Shaping a Nanobody Interface on ZapA

The site considered here on the bacterial cell division protein ZapA poses a mixed chemical problem. Its mostly helical surface sets aromatic and aliphatic side chains among acidic and basic ones. A binder has to cover the nonpolar patches while leaving each charged group either a polar partner or access to water.

The ZapA sequence is: MSDGKKTKTTVDIYGQHFTIVGEESRAHMRYVAGIVDDKMREINEKNPYLDINKLAVLTAVNVVHDYVKLQEKCEKLERQLKEKD

The starting binder, a nanobody of 125 residues, is: QVQLQESGGGLVQPGGSLRLSCAASGFTLSKKRMSWVRQAPGEGREWVSYISGYKNYAYYADSVKGRFTIARDNVKNTLYLLMDSLKSDDTAVYYCARIPPGSLFPRRPSNYDVWGQGTQVTVSS

Modelled complex:
């Protein structure tokens, strides 16, 4: 049972098991791990000759790219909200 | 043509059950992340549930967890939402939708790329 401070969550990502320790619930961590797993499998279908290390790095690159684009969108929206006030 | 068509909605009493169906044509559901979304009158779209593409892991909004079940049948190319213990708050138009490949936001309906027409569910005493 989680005390809300530290939680250990074991997840399956691309057939490998990881134990993640953190402040978030097990449900949250399984949700995040599921997104990563799907993304790795989708990339692998398009790039079937990558070994697992390169697949993981490419997945991280794709996720960071999406994060950067989201940050740019958030900054644009924040500017638009300030202009209305 | 890529299409999704929902069916199985209707009028039901509180505590009752319904099974919604979503037939896909023009693409296969296998390996696709799929989602159910609902919209009550005068409200925005609310994510209800999604199923992962490869492992068939199911995820649910807190408001329906324990009462609803998402499932897919790859032979019939059909997505299902089994709804039990229905409440008046479940009254809405229910849509099935496809989550685009690579999306980091499977719980955000604004990012979905294929939508059905919707099926009405009304829970009334």
């Amino acid at each position: 049972m989680s005390d809300g401070k530290k939680t250990k969550t074991t997840v399956d990502i691309y057939g490998q098991h990881f134990t993640i320790v953190g402040e978030e619930s097990r449900a949250h961590m399984r949700y995040v791990a599921g997104i990563v797993d799907d993304k790795m499998r989708e990339i692998n279908e398009k790039n079937p000759y990558l070994d697992i290390n390169k697949l993981a790095v490419l997945t991280a690159v794709n996720v960071v790219h999406d994060y950067v684009k989201l940050q740019e969108k958030c900054e644009k929206l924040e500017r638009q909200l300030k202009e209305k006030d | 043509q890529v299409q999704l068509q929902e069916s199985g909605g209707g009028l039901v009493q509180p505590g009752g059950s319904l099974r919604l169906s979503c037939a896909a044509s023009g693409f296969t559901l296998s390996k696709k992340r799929m989602s159910w979304v609902r919209q009550a009158p005068g409200e925005g779209r609310e994510w209800v549930s999604y199923i992962s593409g490869y492992k068939n892991y199911a995820y649910y909004a807190d408001s329906v967890k324990g009462r609803f079940t998402i499932a897919r049948d790859n032979v019939k190319n059909t997505l299902y939402l089994l709804m039990d213990s229905l409440k008046s708050d479940d009254t809405a138009v229910y849509y099935c939708a496809r989550i685009p490949p690579g999306s980091l936001f499977p719980r955000r309906p604004s990012n979905y790329d294929v939508w059905g027409q919707g099926t009405q569910v009304t829970v009334s005493s």

Residues are numbered sequentially along each chain, without an antibody numbering scheme. Every structure and outcome below is computed by structure prediction, and none is measured in the laboratory.

The starting nanobody reaches ZapA with all three of its binding loops, CDR1, CDR2 and CDR3. Each candidate is made from the best design so far and compared with it, and mutations are carried forward only when predicted affinity rises.

The first candidate, K31N, replaces a CDR1 lysine that has no steady contact with ZapA. Predicted affinity is essentially unchanged. Asn31 finds no partner either, although the nanobody shifts. Among other changes, its Arg33 gains a salt bridge to target Asp38 and its Tyr54 loses a hydrogen bond to target Glu45, so gains and losses may cancel.

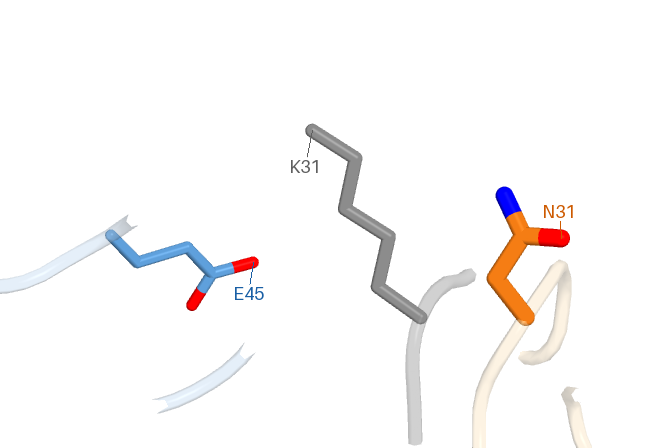
K31N is shown with target Glu45, with the old side chain gray, the new one orange and the target blue. Throughout, dashed lines are the polar contacts of just the one model drawn; the text counts only contacts that most of the models share.

A58T changes a CDR2 alanine that also lacks a lasting target contact. Predicted affinity is higher, and the mutation is kept. Thr58 makes no steady contact of its own, so the contacts do not explain the gain.

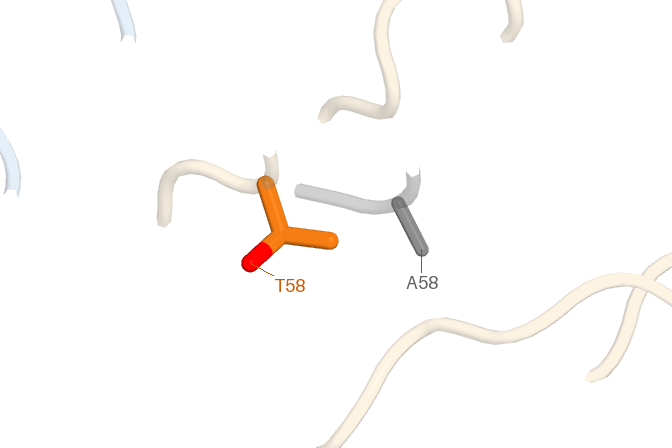
A58T is shown with no target residue near enough to draw.

K55D reverses the charge of a CDR2 lysine that lies against target Asp12 and Asp37 and forms a salt bridge with Asp12. The candidate has about the same predicted affinity. Asp55 loses these contacts, but the nanobody shifts: its Arg33 trades a salt bridge with target Glu42 for one with Asp38, and its Leu104 reaches target Ile35. This rearrangement may offset the loss.

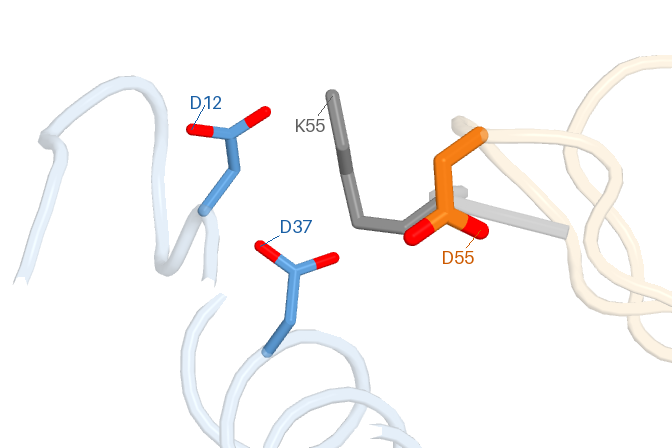
K55D is shown with target Asp12 and Asp37.

In CDR3, P106Y replaces a proline that rests on target Tyr31 and Ile35. Predicted affinity is far lower. The complex can no longer be modelled with confidence, so new contacts cannot be assigned. Proline is compact and restricts the backbone, and a bulky tyrosine plausibly upsets both the fit and the loop's shape.

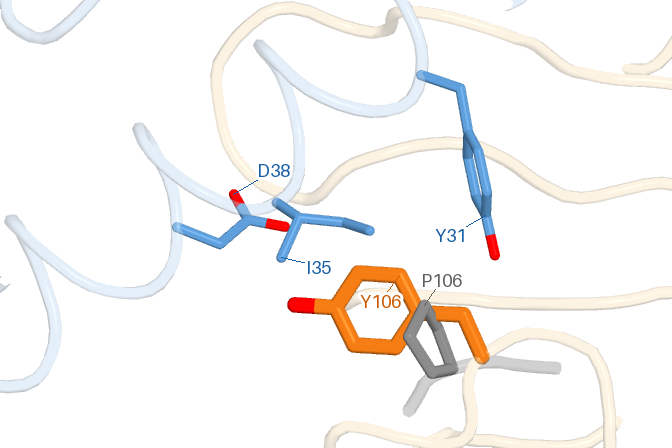
P106Y is shown with target Tyr31, Ile35 and Asp38.

Y50K puts lysine in place of a CDR2 tyrosine that also leans on target Tyr31. The result is a much lower predicted affinity, and no reliable binding arrangement emerges. A flexible, charged chain is probably a poor substitute for a broad ring against an aromatic neighbor.

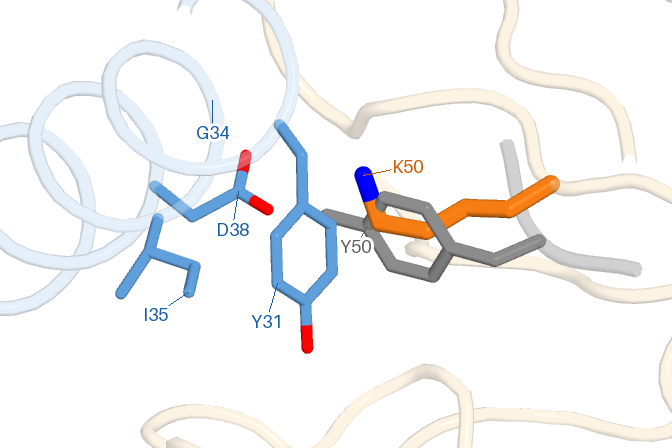
Y50K is shown with target Tyr31, Gly34, Ile35 and Asp38.

L104T+F105K alters adjacent CDR3 residues: Leu104 contacts target Lys39, Val63 and Asp66, while Phe105 covers target Leu70. Predicted affinity falls sharply, and the nanobody's placement becomes uncertain. The likely cause is the loss of nonpolar cover for the target's valine and leucine, although the two mutations cannot be judged separately.

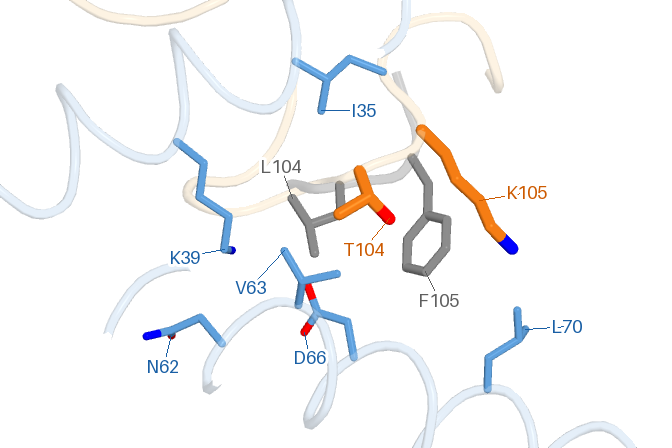
L104T+F105K is shown with target Ile35, Lys39, Asn62, Val63, Asp66 and Leu70.

S52G removes the side chain of a CDR2 serine that sits against target Gly34. This raises predicted affinity, and S52G joins A58T in the best design so far. Gly52 has no steady contact, but the nearby polar network changes. Binder Arg33 moves its salt bridge from target Glu42 to Asp38, and that aspartate now hydrogen bonds to the binder backbone at Gly102 instead of Gly53 and Tyr54. Glycine's small size or flexibility may let the loops settle more favorably.

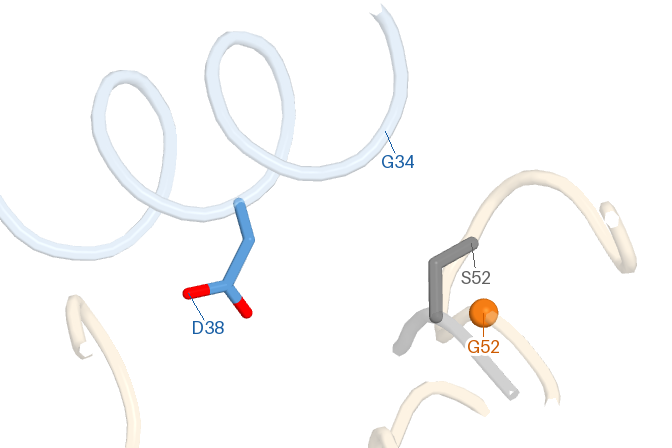
S52G is shown with target Gly34 and Asp38.

Y50T returns to the binder tyrosine lying against target Tyr31, this time with a small, uncharged replacement. Predicted affinity is far lower, with no dependable model of the complex. Since lysine and threonine fare alike, loss of the aromatic ring is a better explanation than charge alone.

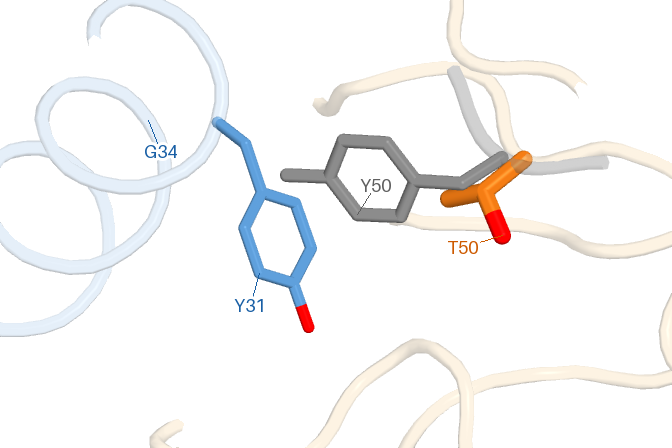
Y50T is shown with target Tyr31 and Gly34.

P101D introduces an acid where a CDR3 proline touches target Glu42. Predicted affinity hardly moves. Asp101 keeps that contact while coming close to the negative charges of target Asp38 and Glu45. Some repulsion would be expected, but surrounding water may screen it.

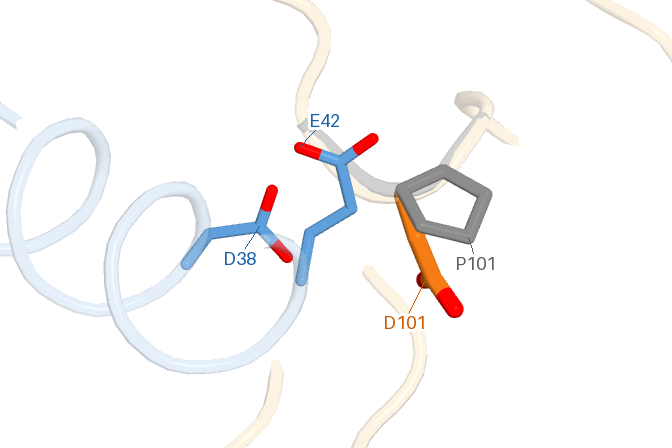
P101D is shown with target Asp38 and Glu42.

Y59A+P100N changes two loops. In CDR2, Tyr59 spans target Ala27, His28 and Tyr31, whereas Pro100 in CDR3 only grazes target Asp38. The pair gives a much lower predicted affinity, and the model is too uncertain to show new contacts. Losing the tyrosine's broad surface is a plausible cause, but so is loosening CDR3 by removing a proline.

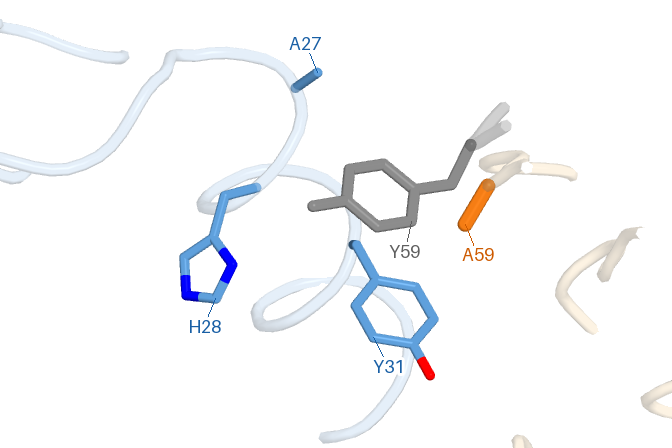
Y59A is shown with target Ala27, His28 and Tyr31.

R33Q+Y112I replaces the CDR1 arginine that forms a salt bridge with target Asp38, along with a CDR3 tyrosine that has no steady target contact. Predicted affinity is higher, so both mutations are carried forward with A58T and S52G. Gln33 stays against the aspartate and hydrogen bonds to it, Ile112 makes no lasting contact, and binder Tyr57 gains contact with target Ala33. A neutral amide thus appears to be an adequate partner for the acid, though either mutation could account for the gain.

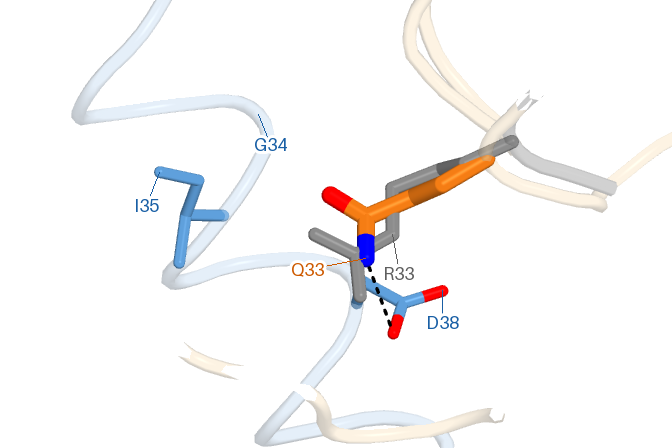
R33Q is shown with target Gly34, Ile35 and Asp38.

K55G removes the CDR2 lysine side chain that still forms a salt bridge with target Asp12. Predicted affinity is lower. Gly55 has no steady contact, and no new contacts appear elsewhere. K55D, made in an earlier design, lost the same bridge but came with a rearrangement, which suggests that the bridge matters when nothing compensates for it. Added backbone flexibility may also contribute.

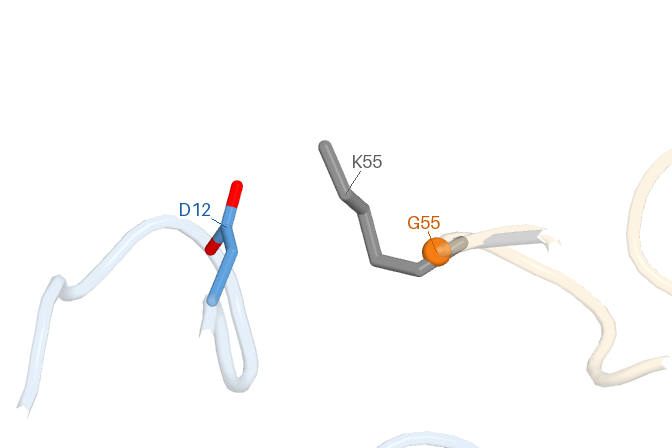
K55G is shown with target Asp12.

Y57W enlarges a CDR2 tyrosine that contacts target Val11, Arg30 and Ala33 and hydrogen bonds to the backbone of Asp12. The mutation lowers predicted affinity. Trp57 keeps the packing and extends it to target Asp12 and Gly34, but the backbone hydrogen bond is gone. Elsewhere, binder Tyr59 gains a hydrogen bond to target His28, while binder Lys55 reaches target Asp37 and nears the like charge of Arg41. The lost bond and possible repulsion may outweigh the added contact.

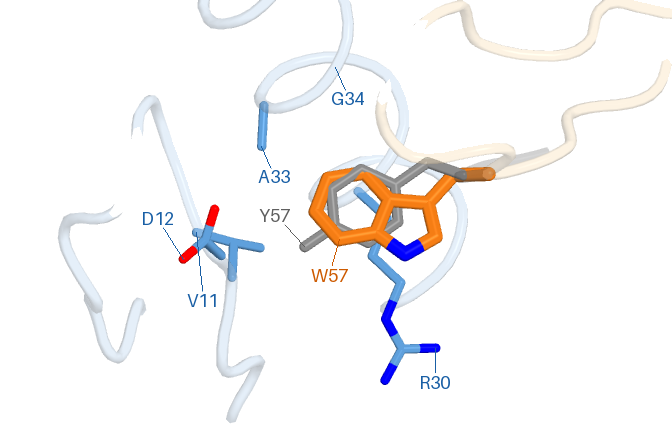
Y57W is shown with target Val11, Asp12, Arg30, Ala33 and Gly34.

L104Y+R107L changes the CDR3 leucine that meets target Lys39, Val63 and Asp66, and the CDR3 arginine that lies on target Tyr31. Predicted affinity drops steeply. Both new residues keep those partners, and Tyr104 even adds a hydrogen bond to target Asp66, as binder Tyr59 does to target His28. However, binder Tyr57 and Pro101 lose contact with target Ala33 and Glu42, respectively, and binder Lys55 approaches target Arg41. The larger ring may disturb the overall fit, but its effect is not isolated.

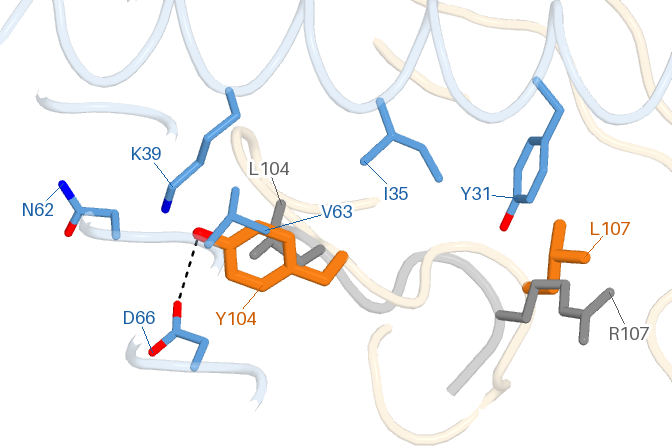
L104Y+R107L is shown with target Tyr31, Ile35, Lys39, Asn62, Val63 and Asp66.

R107L+R108S removes two CDR3 arginines, the first resting on target Tyr31 and the second near the positive charge of target Lys73. This candidate has lower predicted affinity. Leu107 still touches the tyrosine, and Ser108 has no steady contact, so any relief from repulsion seems insufficient. Both candidates containing R107L lose ground, hinting that arginine's flat, charged end suits the aromatic ring, although neither tests that mutation alone.

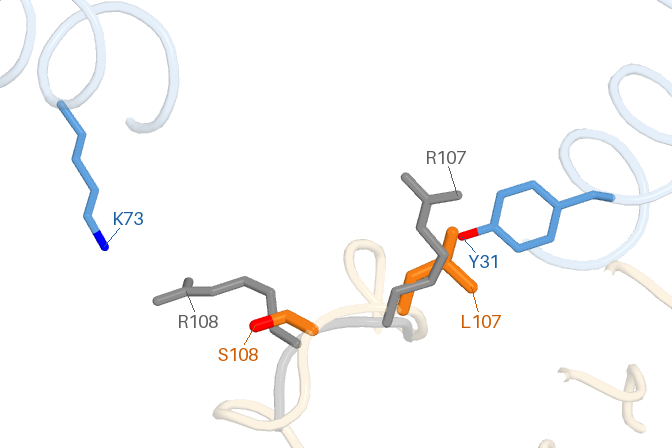
R107L+R108S is shown with target Tyr31 and Lys73.

S103N modifies a CDR3 serine that only brushes target Ile35 and Asp38. Predicted affinity stays about level. Asn103 touches the same residues just as lightly, so this side chain probably contributes little.

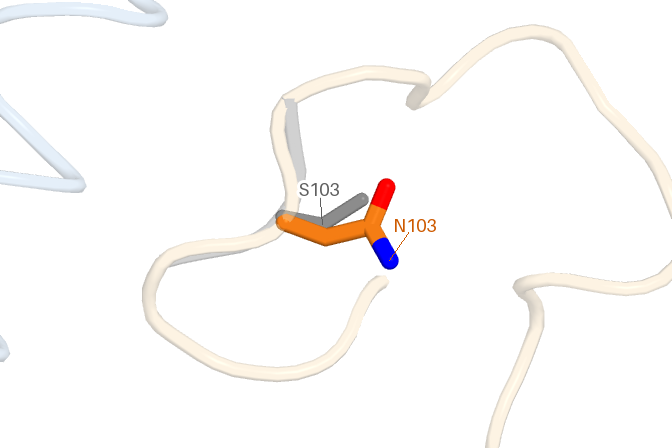
S103N is shown with no target residue close enough to be drawn.

Y54L exchanges a CDR2 tyrosine lying against target Arg41 for an aliphatic residue. Predicted affinity is lower. Leu54 still reaches the arginine, which points to the kind of contact as the difference. An aromatic face can attract a positive charge through a cation–π interaction, and leucine cannot.

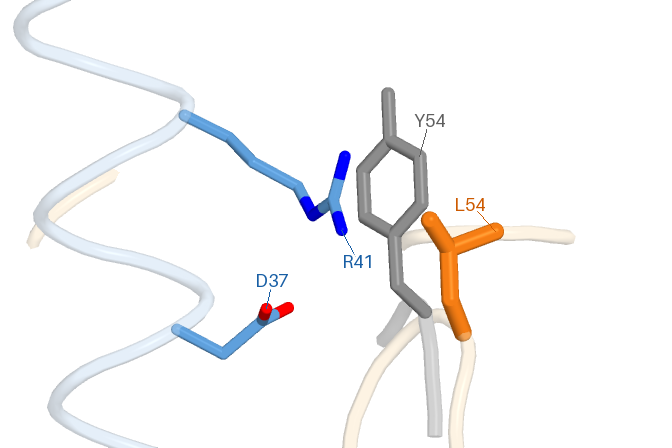
Y54L is shown with target Asp37 and Arg41.

Y59I changes only the CDR2 tyrosine that spans target Ala27, His28 and Tyr31. Predicted affinity declines. Of those partners, Ile59 retains just Tyr31. The shorter, branched side chain apparently cannot cover the same stretch of helix, a reading also consistent with Y59A+P100N.

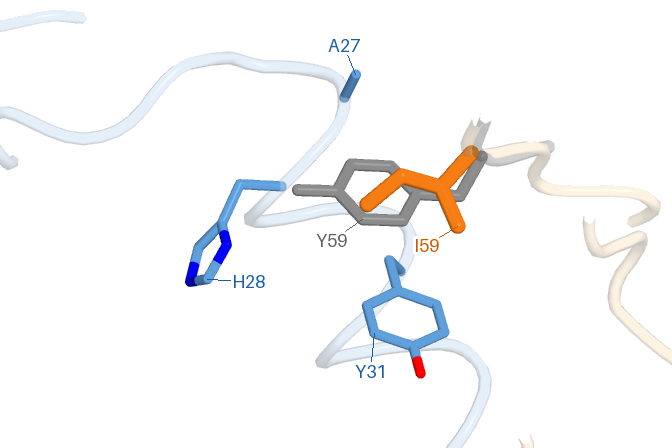
Y59I is shown with target Ala27, His28 and Tyr31.

P101S+P109L replaces two CDR3 prolines, the first touching target Glu42 and the second without a steady partner. There is no appreciable change in predicted affinity. Ser101 keeps the glutamate contact, and Leu109 gains none. Together with P101D, this suggests that position 101 does not need proline's rigidity.

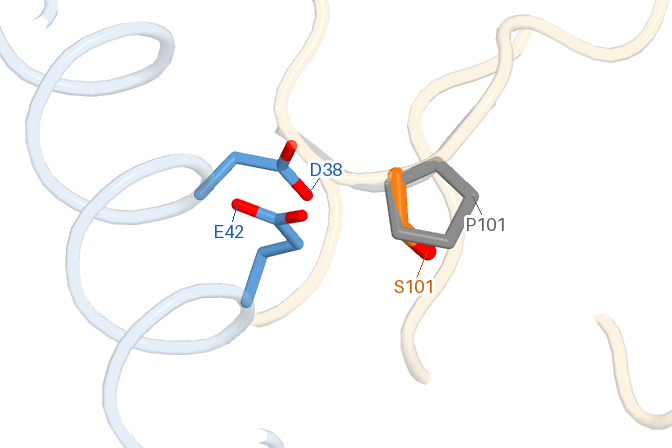
P101S is shown with target Asp38 and Glu42.

The best design overall carries R33Q+S52G+A58T+Y112I. Its predicted affinity is far higher than that of the starting nanobody, although its interface is modelled with only moderate confidence.

Its sequence is: QVQLQESGGGLVQPGGSLRLSCAASGFTLSKKQMSWVRQAPGEGREWVSYIGGYKNYTYYADSVKGRFTIARDNVKNTLYLLMDSLKSDDTAVYYCARIPPGSLFPRRPSNIDVWGQGTQVTVSS

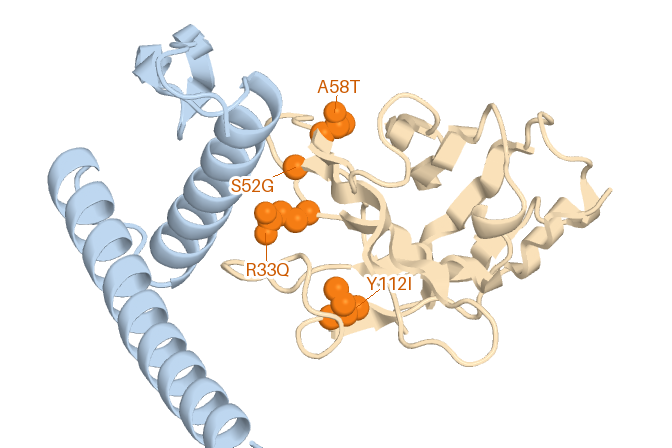
The final complex is shown with ZapA pale blue, the nanobody pale orange and the side chains that differ from the start as orange spheres.

The predictions favor a binder that surrounds ZapA's Tyr31 and covers the nonpolar surface nearby. On the binder, that means tyrosines at 50 and 59, a compact proline at 106 and probably arginine at 107. Binder Leu104 and Phe105 extend the cover to target Val63 and Leu70, though the evidence for these two and for Arg107 comes only from paired mutations.

For the target's charged residues, the predictions favor specific partners: binder Tyr54 against Arg41, and binder Lys55 and Tyr57 at the side chain and backbone of Asp12. Target Asp38 is served by hydrogen bonds from binder Gln33 and the backbone of Gly102, without a salt bridge. Glycine at binder position 52 and threonine at 58 are favored despite having no steady target contact, while positions 101, 103 and 109 tolerate the replacements tried.

The changes to avoid, by these predictions, are replacing the contacting tyrosines with nonaromatic residues, making the nonpolar stretch of CDR3 polar or bulkier, and enlarging position 57 at the expense of its hydrogen bond.